# Designing a minibinder against an AlpA family phage regulatory protein

The target is an AlpA family phage regulatory protein from Enterobacterales: MKSQTFTFPTNGNARAKQVAHYLGVHISTVWRYAKRPDFPKPHQLTDGVTVFDAAAIRQWNKQKTGGENA

The starting design is a helical minibinder of 81 residues: SKVDEKKVLDAVDELAGAKGVAQKLYDALSKYLPDALVDLVLEDLGKEDLDLDDIKDPKKRKRFKRIVRRAVKRYKKENGQ

Structure prediction before any mutation:
Amino acid sequence: MKSQTFTFPTNGNARAKQVAHYLGVHISTVWRYAKRPDFPKPHQLTDGVTVFDAAAIRQWNKQKTGGENA
Amino acid sequence: SKVDEKKVLDAVDELAGAKGVAQKLYDALSKYLPDALVDLVLEDLGKEDLDLDDIKDPKKRKRFKRIVRRAVKRYKKENGQ
């Protein structure tokens, strides 16, 4: 089975393309959002592996869904 | 709008050892390429199962550069540049 059911993590780490899929945007949009002060900042899990906090992304998305998306 | 392929390729080499390479590489792409071309590059990376952090690996860095060159060539052909 090539494609797995997409499930964005409740907590822990998410890669930029997982975040893009979760938010329903192009991956370039995720990187544009990452420049915004209100968007969860990515961090290095290890050298060469950039991740976002999945819970923070979910929280940010809830905040946007309760208001308007930027 | 200018397409500065050389600046992007130089940035790839310069950033290979940097902290926060993915974010910095996106910034370089965004600075030296039109937004539509940045989108094409990122789409093509996804099709090859590469991301911006992968330039830290020399073999994937070479593939990344090839993707950039190909996307730039395609973009220029389609836009009469």

On the target, the site includes a helical stretch bearing Ile27, Ser28, Trp31, Arg32 and Lys35, with His26 just before it. Strands and loops add Pro42 to Gln44 and Asp47 to Thr50, while Arg15 and Lys17 supply further positive charge. All structures and effects on binding described here are computed, not measured.

## A22D, Y26W and D53E

In the binder's helix 2, Ala22 rests against target Trp31 and Thr50, and Tyr26 against Ser28, Trp31 and Arg32. In helix 4, Asp53 pairs with target Arg15 and hydrogen-bonds to Thr50. What happens when all three grow?

Predicted binding is weaker, and the variant cannot be placed reliably. A carboxylate at position 22 may suit the target's tryptophan poorly, but no substitution is isolated. The starting sequence remains the working design.

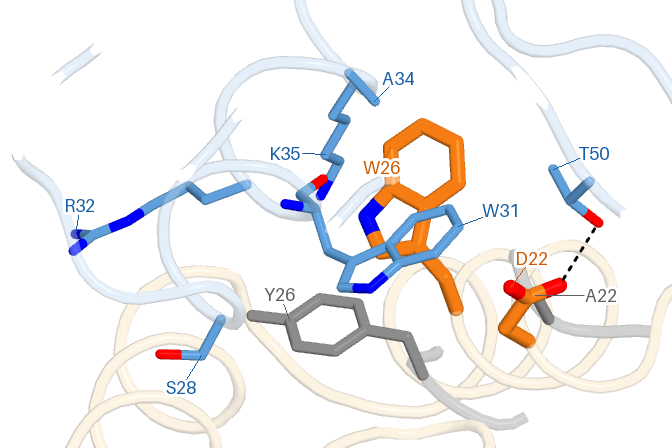
Y26W and A22D near target Ser28, Trp31, Arg32 and Thr50, with old side chains gray, new ones orange and target residues blue. Each close-up shows one of several predicted models, with close polar atoms joined by dashes; the description keeps to bonds found in a majority of the models.

## G20K, Q23L and D53L

Binder Gly20, in a loop, grazes target Gln44, while Gln23 in helix 2 lies against Trp31 and Asp53 holds Arg15 and Thr50. How do a lysine and two leucines fare?

The variant scores far below the working design and is dropped, with no dependable binding arrangement. Leucine cannot reproduce the polar side-chain bonds of Asp53, which is one plausible cost.

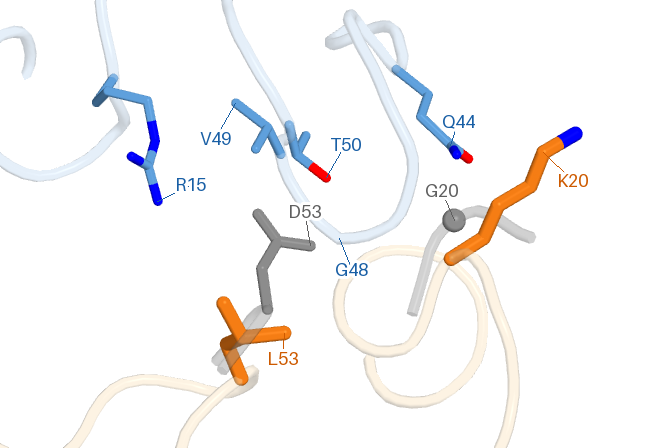
D53L and G20K with target Arg15, Gln44 and Thr50.

## L42Q

Leu42 in the binder's helix 3 sits against target Ile27 and Ser28. What does a polar side chain of similar size do here?

It is expected to reduce affinity, so leucine stays. The complex is uncertain, but in this background the loss of hydrophobic contact with Ile27 may be responsible.

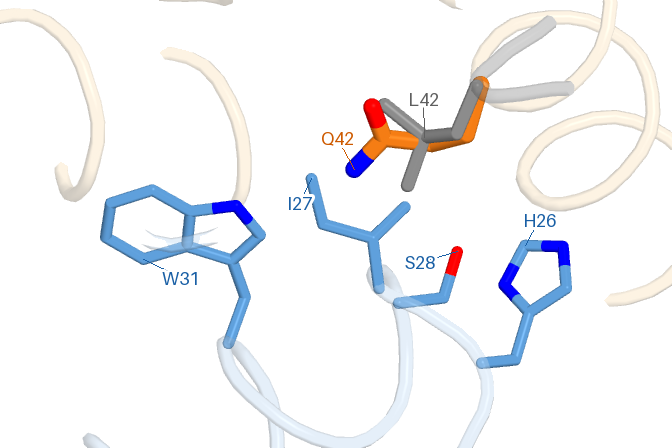
L42Q with target His26, Ile27, Ser28 and Trp31.

## Y26F, D35P, L42Q and E43D

Binder Tyr26 covers target Ser28, Trp31 and Arg32. Along helix 3, Asp35 has no lasting partner, Leu42 meets target Ile27 and Ser28, and Glu43 leans on His26. What comes of changing them together?

Predicted binding is stronger, and this becomes the working design. Phe26 keeps the ring's contacts, the Pro35 backbone hydrogen-bonds to target Arg32, Gln42 touches Ile27, and Asp43 hydrogen-bonds to His26. Binder Asp39 also gains a salt bridge to Arg32. The new polar bonds may outweigh a cost from L42Q, although the credit belongs to the group.

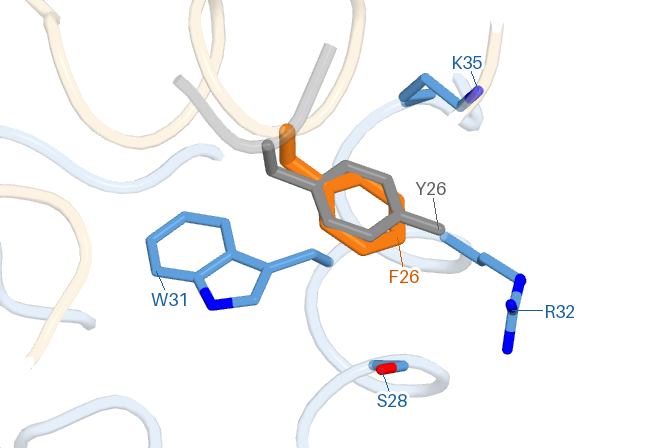
Y26F with target Ser28, Trp31, Arg32 and Lys35.

## G20M

Binder Gly20 only brushes target Gln44. How does the loop respond to a long, flexible methionine?

The substitution is computed to be strongly unfavorable and is set aside. No trustworthy complex emerges, so contacts offer no explanation.

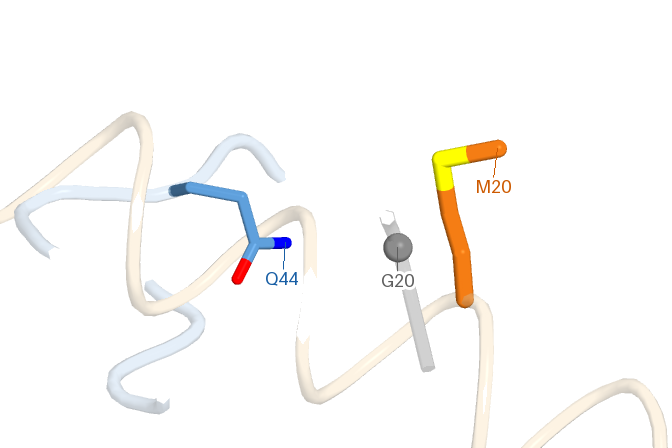
G20M laid onto the earlier design's pose, beside target Gln44.

## G20E, Q23Y, D27Q and Q42L

In the binder, Gly20 lies near target Gln44, Gln23 contacts Trp31 and Pro42, Asp27 pairs with Lys35, and Gln42 touches Ile27. Which way does this set move the prediction?

Predicted binding is much weaker, and none of it is kept. Glu20 still hardly reaches Gln44, Tyr23 shifts to target Ala34 and Lys35, and Gln27 loses its partner. Leu42 regains Ser28, but the lost salt bridge and Trp31 contact may matter more.

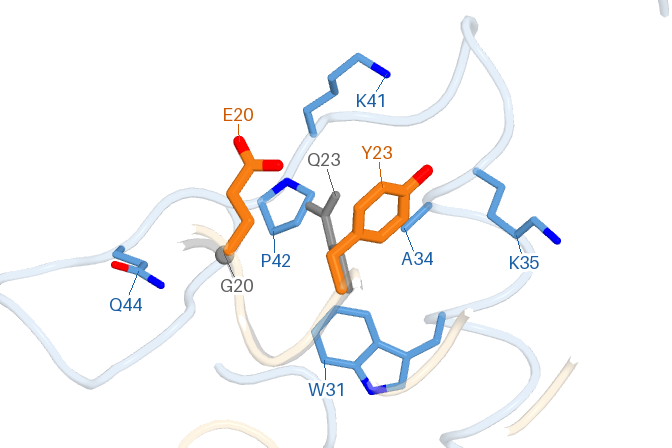
Q23Y and G20E with target Trp31, Ala34, Lys35, Pro42 and Gln44.

## D44E, D53E and R63K

Binder Asp53 touches target Val49 and hydrogen-bonds to the backbone and side chain of Thr50. Binder Asp44 and Arg63 make no sustained contact. Do substitutions that preserve every charge matter?

They do: the variant scores below the working design and is discarded. Glu53 keeps the Thr50 bonds and pairs with target Arg15, but leaves Val49. The longer side chain may fit less snugly, though the other substitutions could contribute.

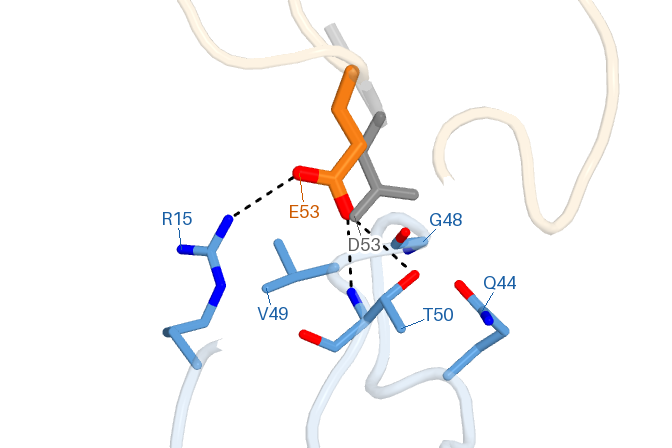
D53E with target Arg15, Gly48, Val49 and Thr50.

## K76R

Lys76 in the binder's helix 5 has no regular contact with the target. What does arginine change?

Predicted binding is essentially unchanged, and lysine is retained. Arg76 finds no partner either, as one might expect of a like-for-like exchange away from the interface.

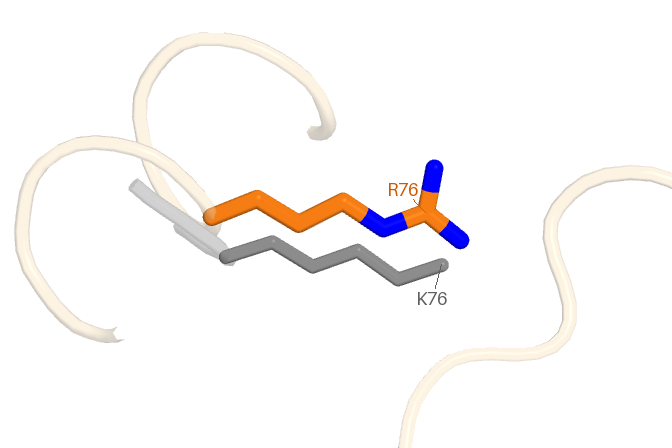
K76R, with no target residue close enough to be drawn.

## F26D

Binder Phe26 lies across target Ser28, Trp31 and Arg32. How does a small acid compare with a ring beside a tryptophan and an arginine?

Aspartate is expected to reduce affinity greatly, and the binder has no settled placement. Phe26 stays. Its broad surface probably supplies packing that a charge cannot replace.

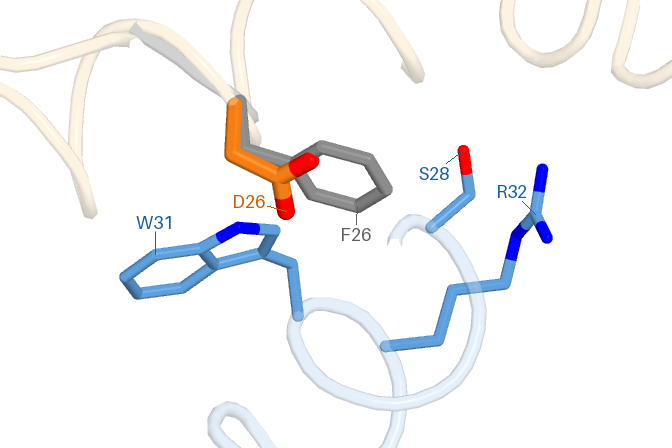
F26D laid onto the earlier design's pose, with target Ser28, Trp31 and Arg32.

## S30K, Q42K and K56E

Binder Ser30 has no stable partner, Gln42 meets target Ile27, and Lys56 in helix 4 rests on Gly48. What follows from adding two positive charges and reversing another?

The combination is computed to be highly unfavorable and is not adopted. Without a reliable complex, any reason is tentative: Lys42 would put charge beside hydrophobic Ile27, and Glu56 could repel target Asp47.

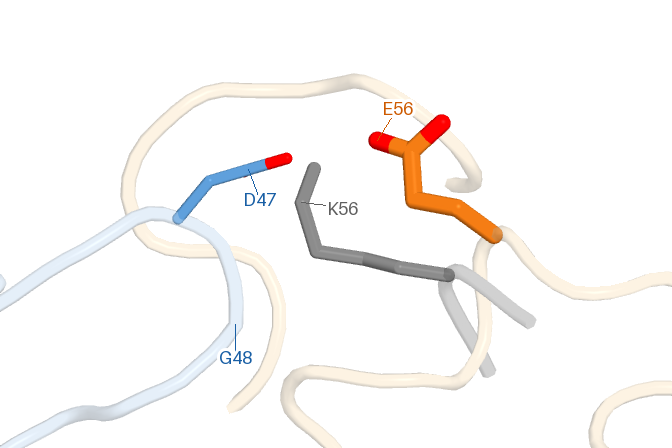
K56E laid onto the earlier design's pose, with target Asp47 and Gly48.

## Q23L

Binder Gln23 contacts target Trp31 and Pro42. What does leucine do there on its own?

It scores above the working design and is carried forward. Leu23 only skims target Trp31 and Ala34, while neighboring binder Ala22 gains contact with Thr50. A nonpolar residue may let helix 2 settle better, since leucine's own contacts hardly explain the gain. Its earlier appearance with G20K and D53L shows how a group can conceal a useful substitution.

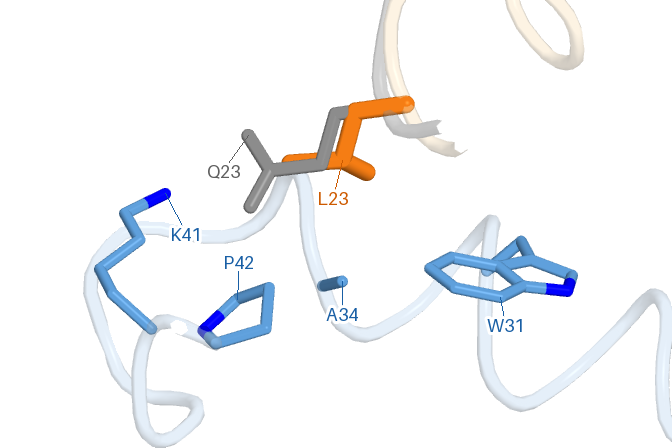
Q23L with target Trp31, Ala34, Lys41 and Pro42.

## G20M in the Leu23 background

Binder Gly20 still makes only glancing contact with target Gln44. With Leu23 nearby, how does methionine fare?

Once again predicted binding is far weaker, and glycine remains. The binder's placement is too uncertain to show why.

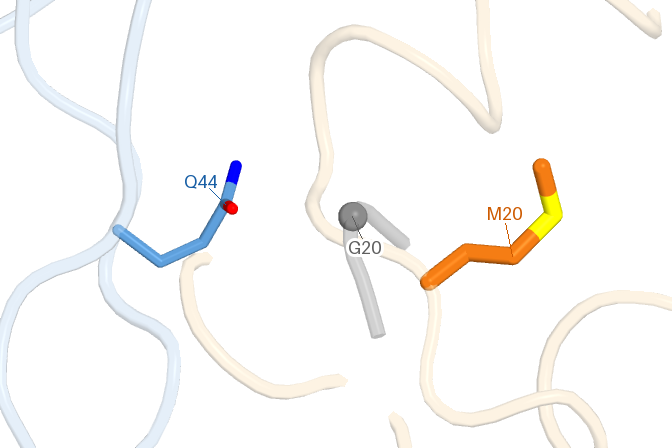
G20M overlaid on the earlier design's pose, next to target Gln44.

## L23M, F26E, P35E and Q42W

Binder Leu23 lightly touches target Trp31 and Ala34, Phe26 spans Ser28, Trp31 and Arg32, Pro35 grazes Arg32, and Gln42 meets Ile27. What do two acids and two large nonpolar residues bring?

The variant scores far below the working design and is rejected, despite new contacts. Met23 lies against target Trp31, Ala34 and Pro42, and Trp42 against Ile27, Ser28 and Trp31. Glu26 touches Trp31 and pairs with Lys35, while Glu35 pairs with Arg32. Binder Lys56, however, loses its hydrogen bond to the target's Asp47 backbone. As with F26D, removing the ring is a likely cost.

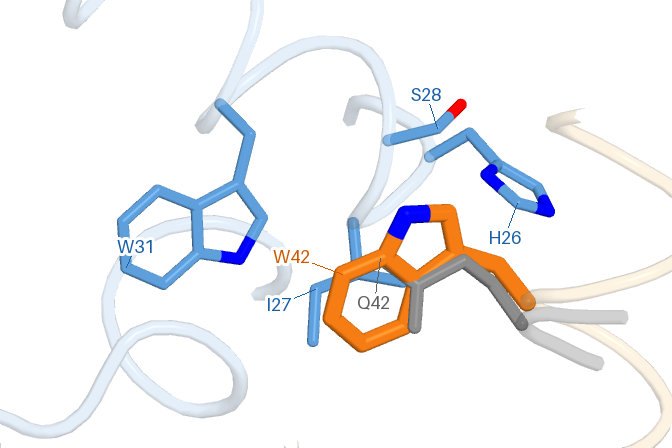
Q42W with target His26, Ile27, Ser28 and Trp31.

## G20S, A22G, F26R and D49G

Binder Ala22 sits against target Trp31 and Thr50, and Phe26 against Ser28, Trp31 and Arg32. In the binder's loops, Gly20 and Asp49 just reach target Gln44 and Lys17, respectively. What is the effect of replacing all four?

A large reduction in affinity is expected, with no credible docked structure, so the working design stands. Arg26 may repel target Arg32, and glycine at position 22 may both remove packing and loosen the helix.

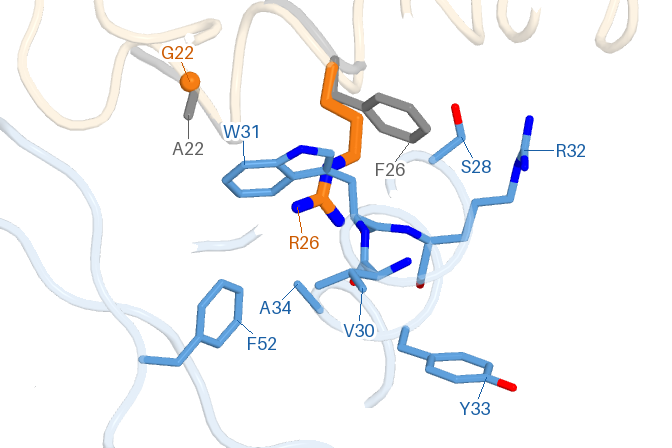
F26R and A22G laid onto the earlier design's pose, with target Ser28, Trp31, Arg32 and Ala34.

## P35W, D39S, D43S and K56N

Binder Pro35 brushes target Arg32, and Asp39 engages His26, Ser28 and Arg32. Binder Asp43 and Lys56 hydrogen-bond to target His26 and the Asp47 backbone, respectively. How do neutral replacements perform?

They are computed to be very unfavorable and are left behind. Trp35 lies on Ser28 and Arg32, and the serines preserve hydrogen bonds to Ser28 and His26. But the Arg32 salt bridge disappears and Asn56 scarcely reaches target Gly48, suggesting that the charged side chains are valuable.

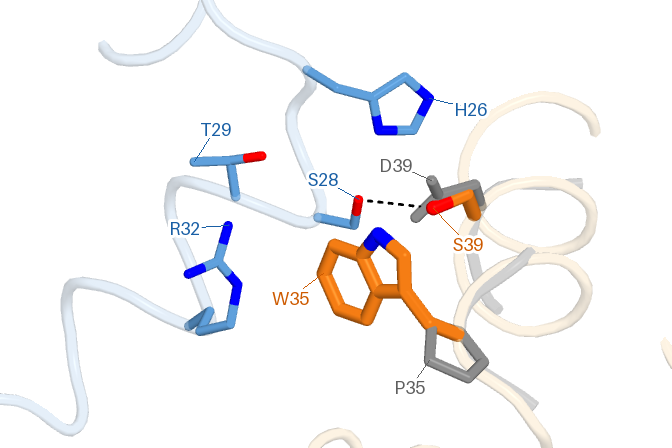
D39S and P35W with target His26, Ser28, Thr29 and Arg32.

## G20M, D51E and Y75W

Binder Gly20 grazes target Gln44, loop residue Asp51 pairs with target Arg15, and Tyr75 in helix 5 has no persistent contact. What happens when methionine arrives in this company?

Predicted binding is stronger, and all three substitutions join the working design. Met20 nestles against target Pro42, His43 and Gln44, and its backbone hydrogen-bonds to Gln44. Glu51 keeps the Arg15 salt bridge, and Trp75 stays off the interface. Elsewhere, binder Asp53 gains contact with Gly48, Ala22 loses Thr50, and Lys56 trades its hydrogen bond to Asp47 for a salt bridge.

Because G20M alone twice scores far lower, its fit apparently depends on D51E, Y75W or both. The contacts do not reveal how.

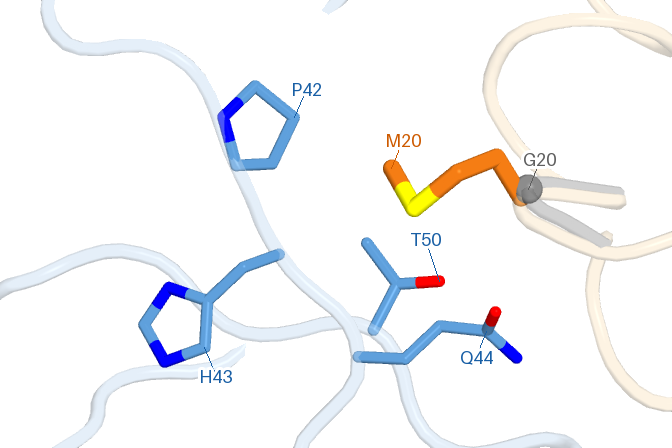
G20M with target Pro42, His43, Gln44 and Thr50.

## What this target wants from a binder

The best design overall scores far above the start and has a confidently predicted interface: SKVDEKKVLDAVDELAGAKMVALKLFDALSKYLPPALVDLVQDDLGKEDLELDDIKDPKKRKRFKRIVRRAVKRWKKENGQ

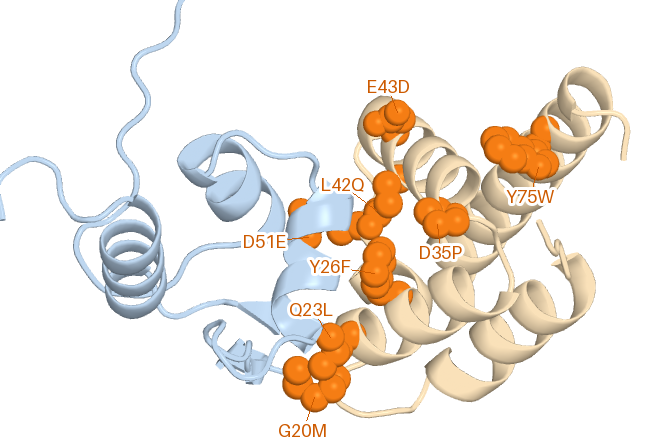
The final complex, with the target pale blue, the binder pale orange and side chains that differ from the start as orange spheres.

This design carries G20M, Q23L, Y26F, D35P, L42Q, E43D, D51E and Y75W. The predictions favor a nonpolar cluster around target Trp31, made of binder Ala22, Leu23, Phe26 and Leu52. Single substitutions support leucine over glutamine at 23 and phenylalanine over aspartate at 26.

Around that cluster, they favor complementary polar groups, though the evidence comes from grouped substitutions. Binder acids at 27, 39, 51 and 53 meet target Lys35, Arg32 and Arg15, while binder Lys56 faces target Asp47. Binder Asp39, Asp43, Asp53 and the Pro35 backbone hydrogen-bond to target Ser28, His26, Thr50 and Arg32, respectively. Binder Met20, against target Pro42 to Gln44, and binder Gln42, against Ile27, enter higher-scoring designs only alongside other substitutions.

The predictions argue against charge at binder position 26, against combinations that remove the charges at 27, 39, 53 or 56, and against introducing methionine at 20 by itself. They also caution against judging a variant by its new contacts, which may not repay the loss of an aromatic ring or a well-placed salt bridge.